Designing a minibinder against a Thermoprotei haloacid dehalogenase

Target sequence: MLLPPGRVYVFDVDGVLVDASERLREALERVGARGASSPDELEPWARQRFWELFLSEELLALDRPREVGIRLLLDRLGRGVVLVLTGRPYRLYRVTLRELSGFGVPVEKVILSMRPRGDRRRDVEFKASVLARIPDVAEVHDDEPGVLEAARRLHPGARLFLHRGDSYELVP

Starting binder: DDDEDFIEFLQEMLDDMDDDEENEYFEVLLILIALRAHGLSTKKDAIKLARKNFDKPALKKFLRALRRYR

Predicted complex (target, then binder):
Amino acid sequence: MLLPPGRVYVFDVDGVLVDASERLREALERVGARGASSPDELEPWARQRFWELFLSEELLALDRPREVGIRLLLDRLGRGVVLVLTGRPYRLYRVTLRELSGFGVPVEKVILSMRPRGDRRRDVEFKASVLARIPDVAEVHDDEPGVLEAARRLHPGARLFLHRGDSYELVP
Amino acid sequence: DDDEDFIEFLQEMLDDMDDDEENEYFEVLLILIALRAHGLSTKKDAIKLARKNFDKPALKKFLRALRRYR
Repeated sequence: MLLPPGRVYVFDVDGVLVDASERLREALERVGARGASSPDELEPWARQRFWELFLSEELLALDRPREVGIRLLLDRLGRGVVLVLTGRPYRLYRVTLRELSGFGVPVEKVILSMRPRGDRRRDVEFKASVLARIPDVAEVHDDEPGVLEAARRLHPGARLFLHRGDSYELVP
Repeated sequence: DDDEDFIEFLQEMLDDMDDDEENEYFEVLLILIALRAHGLSTKKDAIKLARKNFDKPALKKFLRALRRYR
């Protein structure tokens, strides 16, 4: 039996299935950078503290479901295999499952792939390494343009969805 | 369902692996994809898929990972 001919639909968590805007705001505020809009604007010493807070179980409690992404995921479960691919570290595995389940994602029907222990690559590099090993990717849903750029090179036939706010756009 | 234990085992192993050169991450990921795509869920099914589709190094890695499942 060959590897499956079916199609794989790849979904990020943060900014796609989960609205992490309150978590982002709180983490920035706690490092003294209320006016910043991303960790890239932070001094290096604050950036490390930011990521510790942003990826903490405490602050994950601020997340809300992102209905646009969840509805797309639910539709794609009827069409093929759903891979949830996140740069969240492995230590957040169980809390991520609990969060997604509470938001209406049928976690027993998806594959969840998280950053392995010790993986220090940039998020785009990690996700690209996973995408490169999958033979047939039909769609990639992410809020990071760099991830979609990598996906275009690796899977030129895939549809690429750039998620923003409460919407998304297909990118070439 | 009793077969959900094997799928859950693979899923938990996928997300608990170390990032070293000899981990089984991609082998486990590919088998999970194949099981889902074919509506299969057993250890026996996974071994059949791996034997048919992996080269010897990848098969060895996957079978090693399965030693953790009782």

All structures and binding effects described here are computed, not measured.

1. Problem: Does the binder lose affinity with Ala37Ile + Lys52Leu? Solution: Yes, a large loss is predicted. Originally, Ala37 on the second helix grazes target Val81, and Lys52 on the third grazes target Met1 and Leu2. The variant has no reliable pose, so the cause is unclear. The starting binder remains the working design.

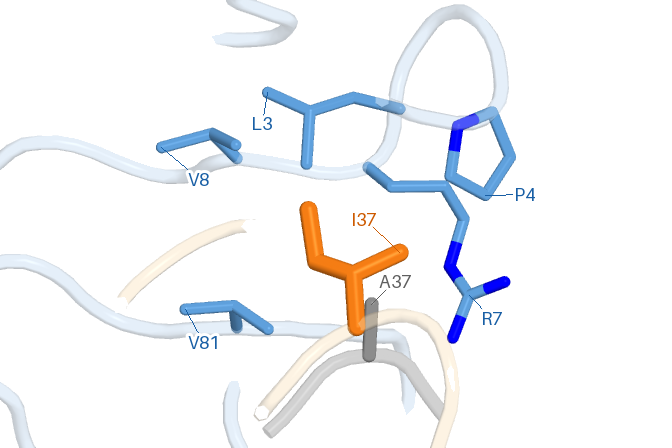
Ala37Ile near target Pro4 and Val81, with the old side chain gray, the new one orange and target residues blue. Dashes in these pictures mark polar contacts in a single prediction; the text goes by what most predictions agree on, which may be fewer bonds.

2. Problem: Does Asp15Ala + Ala34Tyr enhance binding? Solution: Yes, predicted binding improves. On the first helix, Ala15 keeps the aspartate's packing against target Tyr93 but gives up Met114. Tyr34 reaches target Leu3 and Pro5, which alanine did not, and this added nonpolar contact may help. Both mutations enter the working design.

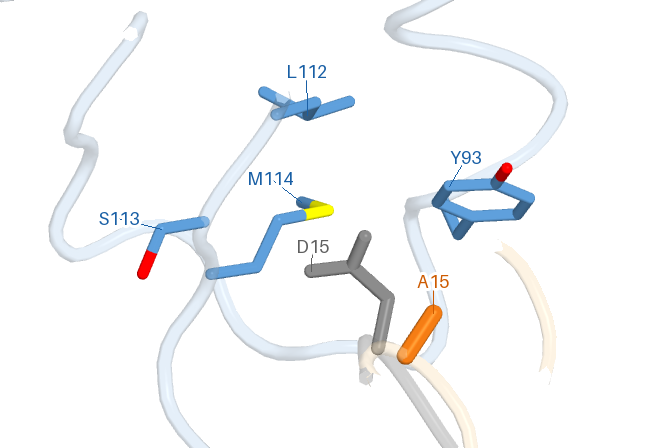
Asp15Ala beside target Tyr93 and Met114.

3. Problem: Is my colleague right that Asp18Asn + Asp19Ser binds more poorly than the working design? Solution: No, predicted binding is comparable. In the binder's loop, Asn18 loses a salt bridge to target Arg117. Ser19 keeps the backbone hydrogen bond to that arginine and adds a bond to target Gly118, perhaps compensating. Neither mutation is kept.

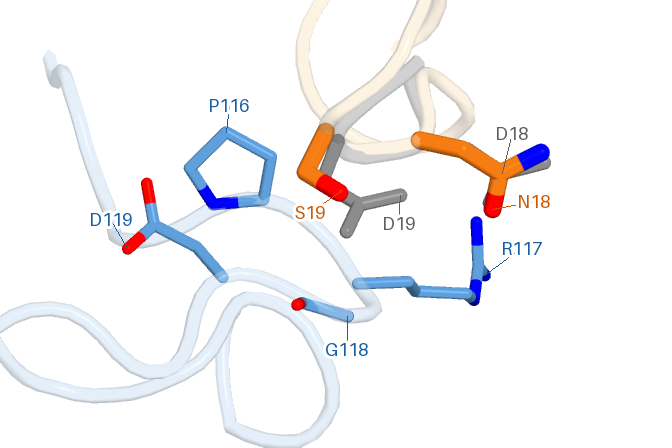
Asp18Asn + Asp19Ser near target Arg117, Gly118 and Asp119.

4. Problem: Is Leu30Val + Tyr34Met bad news for binding? Solution: Yes, modelled binding suffers. Leu30 rests against target Pro135, whereas the shorter valine only brushes Arg133. Met34 holds target Pro5 but loses Leu3. Thinner nonpolar packing at either position could explain the decline.

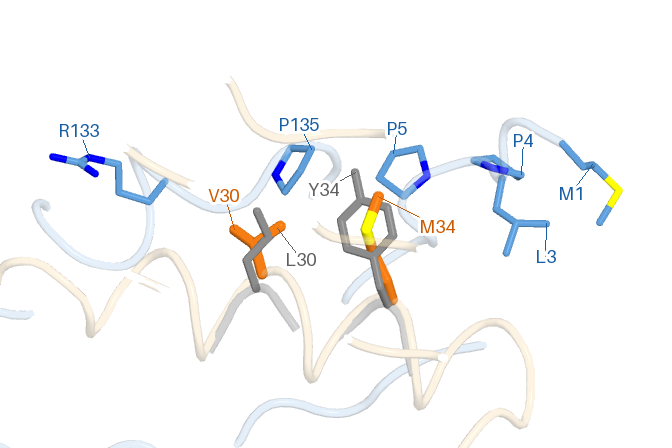
Leu30Val + Tyr34Met near target Leu3, Pro5, Arg133 and Pro135.

5. Problem: Would dropping Asp18Met + Leu49Asp mean missing a better binder? Solution: No, drop it; predicted binding falls sharply. Met18 trades the salt bridge with target Arg117 for packing on Met114 and Pro116, and binder Asp16 loses its bridge too. Asp49 abandons a faint contact with target Leu3. Design 3 tolerates an uncharged residue 18, so that charge alone is an unlikely explanation.

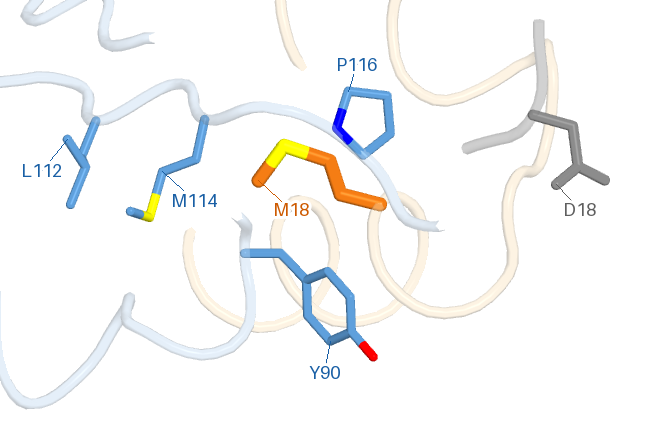
Asp18Met near target Met114 and Pro116, with the old binder laid onto the new pose.

6. Problem: Does Glu4Asp + Asp16Glu + Leu32Met cost affinity? Solution: No, it gains predicted affinity. Residue 4 has no lasting target contact either way, Glu16 loses the salt bridge to target Arg117, and Met32 sits against target Ile111 as leucine did. Binder Glu12 gains a hydrogen bond to target Tyr93, but the contacts do not clearly explain the improvement. All three mutations join the working design.

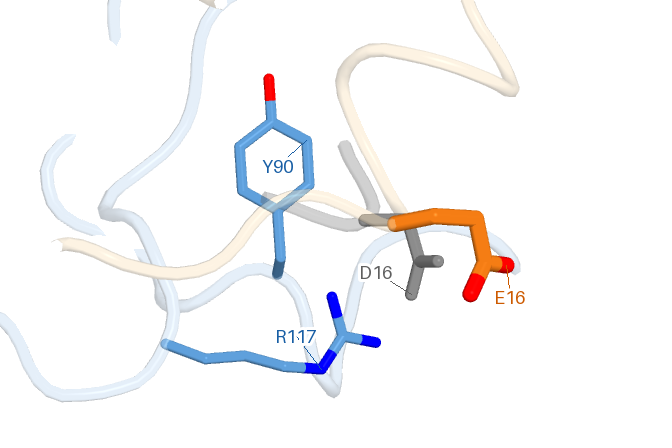
Asp16Glu near target Tyr90 and Arg117.

7. Problem: Does Asn23Asp + Phe26Leu strengthen binding? Solution: Yes, computed binding is stronger. Leu26 preserves phenylalanine's packing on target Val130 and Arg133, while Asp23 loses a marginal touch on Arg133. Nearby, binder Glu27 now forms a salt bridge with that arginine, Glu22 hydrogen-bonds to target Ser129, and Leu29 meets target Ser113. The smaller leucine may let the second helix settle better. Both mutations are carried forward.

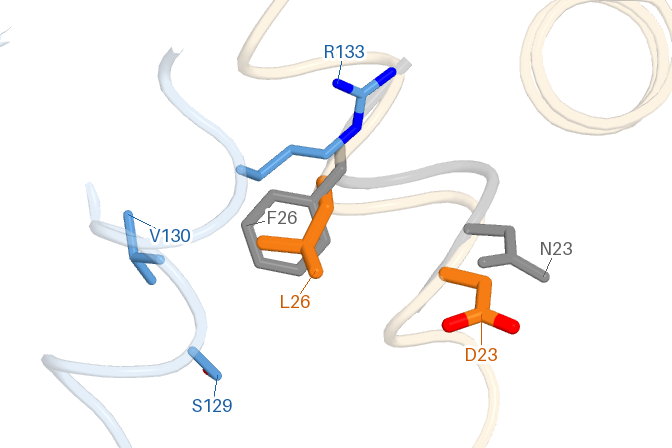
Asn23Asp + Phe26Leu beside target Ser129, Val130 and Arg133.

8. Problem: My colleague expects Tyr25Ser + Ala37Tyr to bind more poorly than the working design. Do you agree? Solution: Yes, the prediction agrees. Tyr25 packs against target Tyr90 and hydrogen-bonds to Tyr90, Ser113 and the Met114 backbone; serine, probably too short, keeps none of this. Tyr37 exchanges alanine's packing on target Pro4 for glancing contacts with Arg7 and Val81.

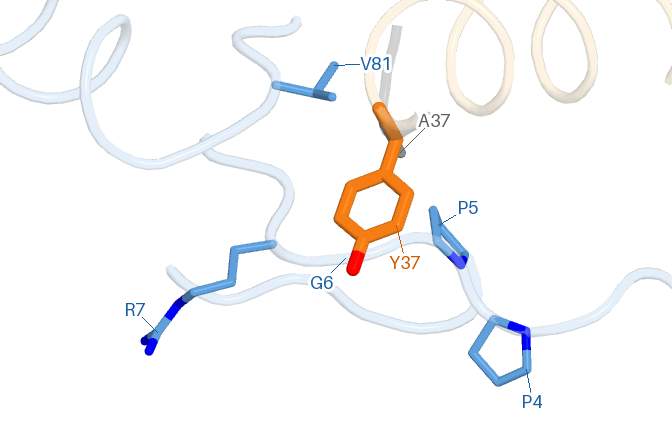
Ala37Tyr near target Pro4, Arg7 and Val81.

9. Problem: Does Asp19Asn + Tyr25Leu spell trouble for binding? Solution: Yes, predicted binding weakens. Asn19 retains the aspartate's contacts with target Arg117, Gly118 and Asp119. Leu25 reaches target Pro116 but has no hydroxyl to replace tyrosine's hydrogen bonds, making it the likelier cause.

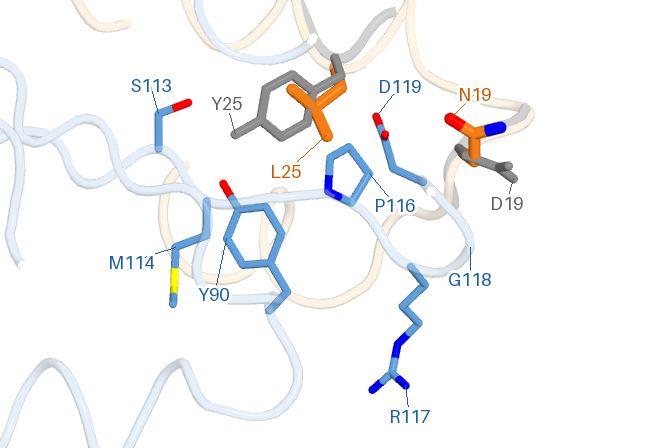
Asp19Asn + Tyr25Leu near target Tyr90, Ser113, Pro116 and Arg117.

10. Problem: Would I miss a better binder by shelving Met17Arg + Glu22Asp + Tyr25Met? Solution: No, expected binding declines. Arg17 improves on methionine's light touch, bonding to the target backbone at Met114 and Arg117. However, the shorter Asp22 keeps the salt bridge to target Arg121 while losing Ser129, and Met25 makes no lasting contact. Again, losing the tyrosine may matter.

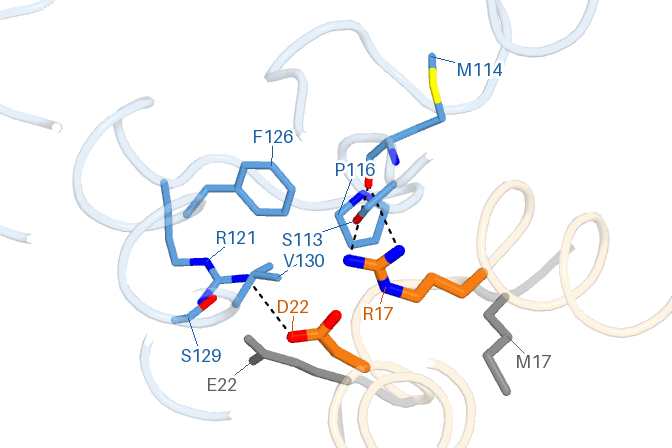
Met17Arg + Glu22Asp near target Met114, Pro116, Arg121 and Ser129.

11. Problem: Does Gln11Tyr + Met32Phe lose affinity for the target? Solution: Yes, predicted affinity drops steeply. Gln11 lies against target Tyr93 and hydrogen-bonds to the Leu112 backbone, while Met32 rests on target Ile111. Neither aromatic replacement holds a contact, and the binder shifts position. Rigid rings may fit poorly along this target strand.

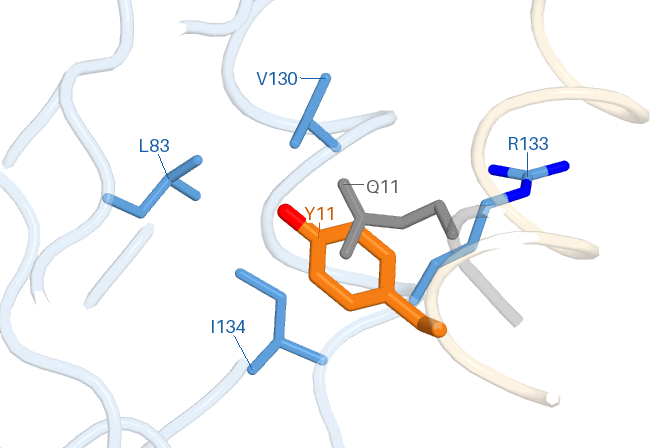
Gln11Tyr near target Val130, Arg133 and Ile134, with the old binder laid onto the new pose.

12. Problem: Does Glu22Gln + Arg36Val improve binding? Solution: No, it greatly reduces modelled binding. Neutral Gln22 loses the links to target Arg121 and Ser129. Arg36 lies across target Val81, Lys109 and Ile111 and hydrogen-bonds to the Glu108 backbone; valine does neither, presumably lacking both the reach and the polar tip.

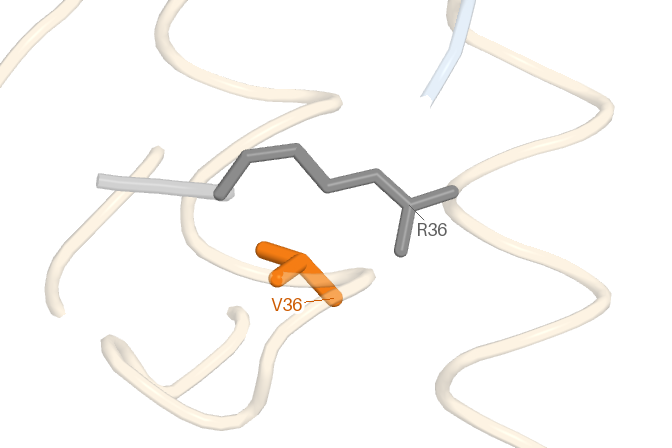
Arg36Val, with the old binder laid onto the new pose and no target residue close enough to draw.

13. Problem: Is Arg36Tyr + Lys52Glu a poorer binder than the working design, as my colleague thinks? Solution: Yes, it is predicted to be far poorer. The mutations replace the arginine bonded to target Glu108 and reverse the charge of a lysine resting on target Met1. No dependable pose emerges, so neither can be singled out.

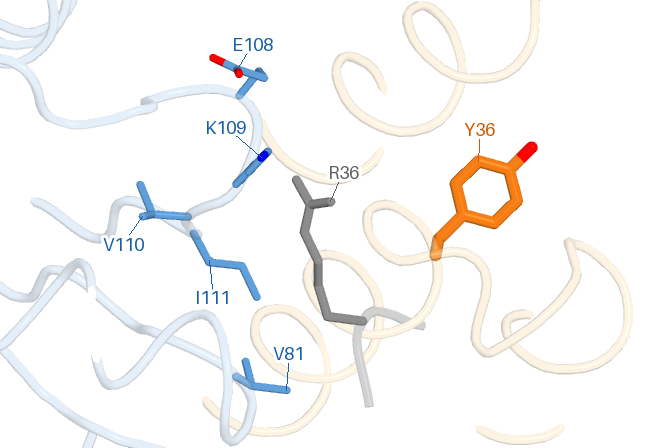
Arg36Tyr near target Val81, Glu108 and Ile111, with the variant laid onto the earlier pose.

14. Problem: Is Glu22Tyr + Leu26Arg + Ala37Met bad for binding? Solution: Yes, computed binding suffers badly, and the pose is uncertain. Tyr22 removes the charge that pairs with target Arg121, and Met37 adds bulk where alanine meets target Pro4. Arg26 would put a positive charge beside target Val130 and Arg133, plausibly a poor substitute for leucine.

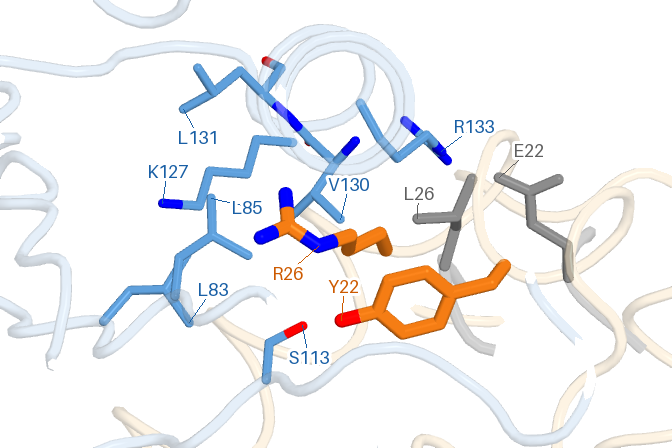
Glu22Tyr + Leu26Arg near target Lys127, Val130 and Arg133, with the variant laid onto the earlier pose.

15. Problem: Would discarding Ala15Pro + Ile33Thr + Arg36Ala cost me a better binder? Solution: No, predicted binding is much weaker. The binder moves: Pro15 leaves target Tyr90 and Tyr93, Thr33 loses isoleucine's packing on target Val81 and Ile134, and Ala36 ends up at target Tyr93 and Arg94. Proline may distort the first helix, while the other mutations strip down the second helix's nonpolar grip.

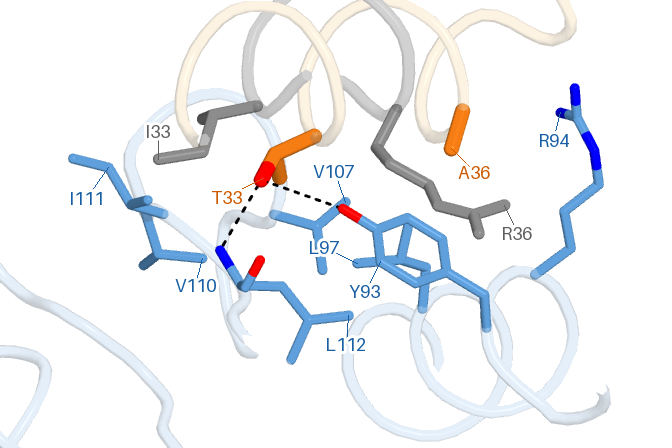
Ile33Thr + Arg36Ala near target Tyr93, Arg94 and Ile111, with the old binder laid onto the new pose.

16. Problem: Is affinity lost with Gln11Met + Ala15Asp? Solution: Yes, the predicted loss is large. Met11 still touches target Tyr93 but lacks glutamine's amide and loses the bond to the Leu112 backbone. Asp15 keeps alanine's contacts and adds a salt bridge to target Arg117, yet binder Glu12 lets go of Tyr93. The new bridge apparently cannot make up the difference.

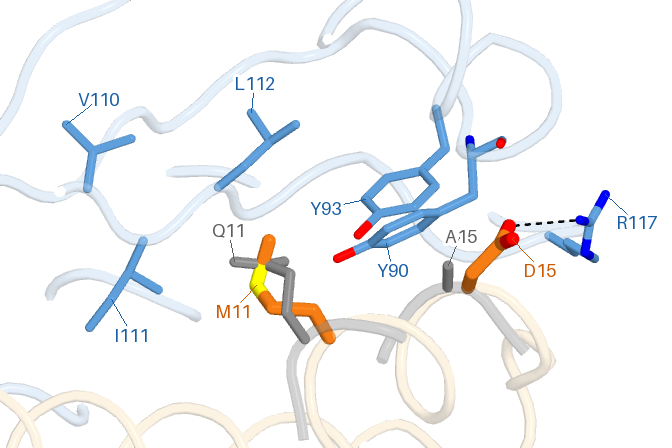
Gln11Met + Ala15Asp beside target Tyr93, Leu112 and Arg117.

17. Problem: Does Met17Glu + Ala37Gly enhance binding? Solution: No, expected binding is far lower. Glu17 loses methionine's faint contact with target Arg117, and binder Ala15 and Asp19 lose their backbone bonds to it. Gly37 no longer packs against target Pro4, and glycine may also loosen the helix.

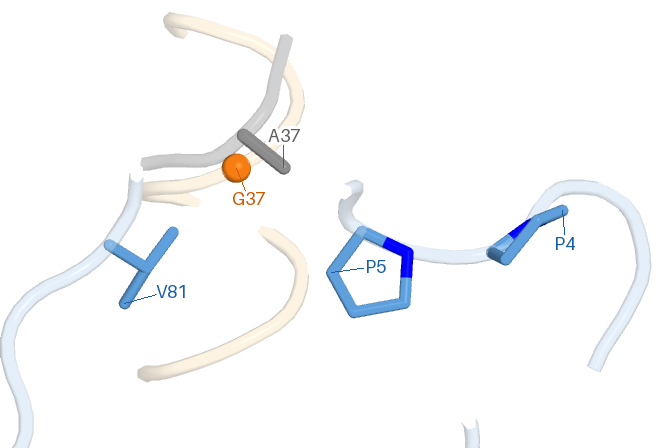
Ala37Gly near target Pro4, Pro5 and Val81.

18. Problem: Is my colleague right to suspect that Met17Thr + Met32Trp binds more poorly? Solution: Yes, much more poorly in the prediction. Thr17, like methionine, only skims the target, and Trp32 still contacts target Ile111. But binder Gln11 loses packing on target Leu112 and Glu12 loses target Tyr93, suggesting that the bulky ring may disturb the neighbouring helix.

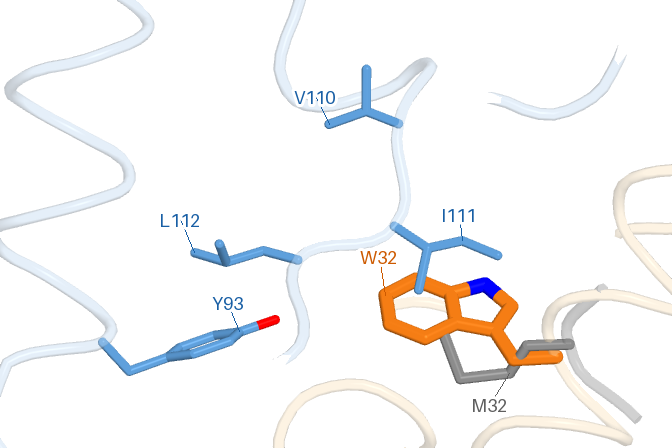
Met32Trp beside target Tyr93, Ile111 and Leu112.

The best binder is design 7, predicted to bind far better than the start, with a confidently modelled interface. It carries Glu4Asp + Asp15Ala + Asp16Glu + Asn23Asp + Phe26Leu + Leu32Met + Ala34Tyr.

Final binder: DDDDDFIEFLQEMLAEMDDDEEDEYLEVLLIMIYLRAHGLSTKKDAIKLARKNFDKPALKKFLRALRRYR

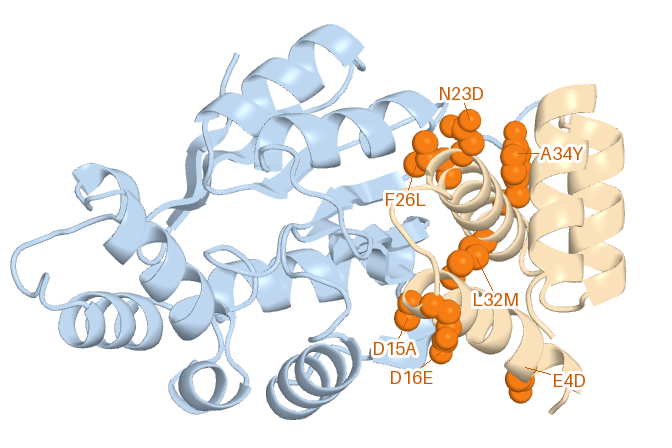
The final complex, with the target pale blue, the binder pale orange and the mutated side chains as orange spheres.

What does this target want? Since mutations come in groups, individual preferences are inferences. The predictions favor binder side chains that hydrogen-bond to the target's backbone: Gln11 to Leu112, Tyr25 to Met114 and Arg36 to Glu108. They favor acidic Glu12, Glu22 and Glu27 opposite target Arg94, Arg121 and Arg133, and a small Ala15 against target Tyr90 and Tyr93.

Along the binder's second helix, they favor aliphatic packing: Leu26 on target Val130, Leu30 on Pro135, and Met32 and Ile33 on Ile111. Binder Tyr34 and Ala37 suit target Leu3 and Pro4. Loop positions 18 and 19 tolerate small neutral polar residues. The changes to avoid are those seen only in designs with weaker predicted binding: aromatic rings at 32, bulkier residues or glycine at 37, and replacement of Gln11, Glu22, Tyr25 or Arg36.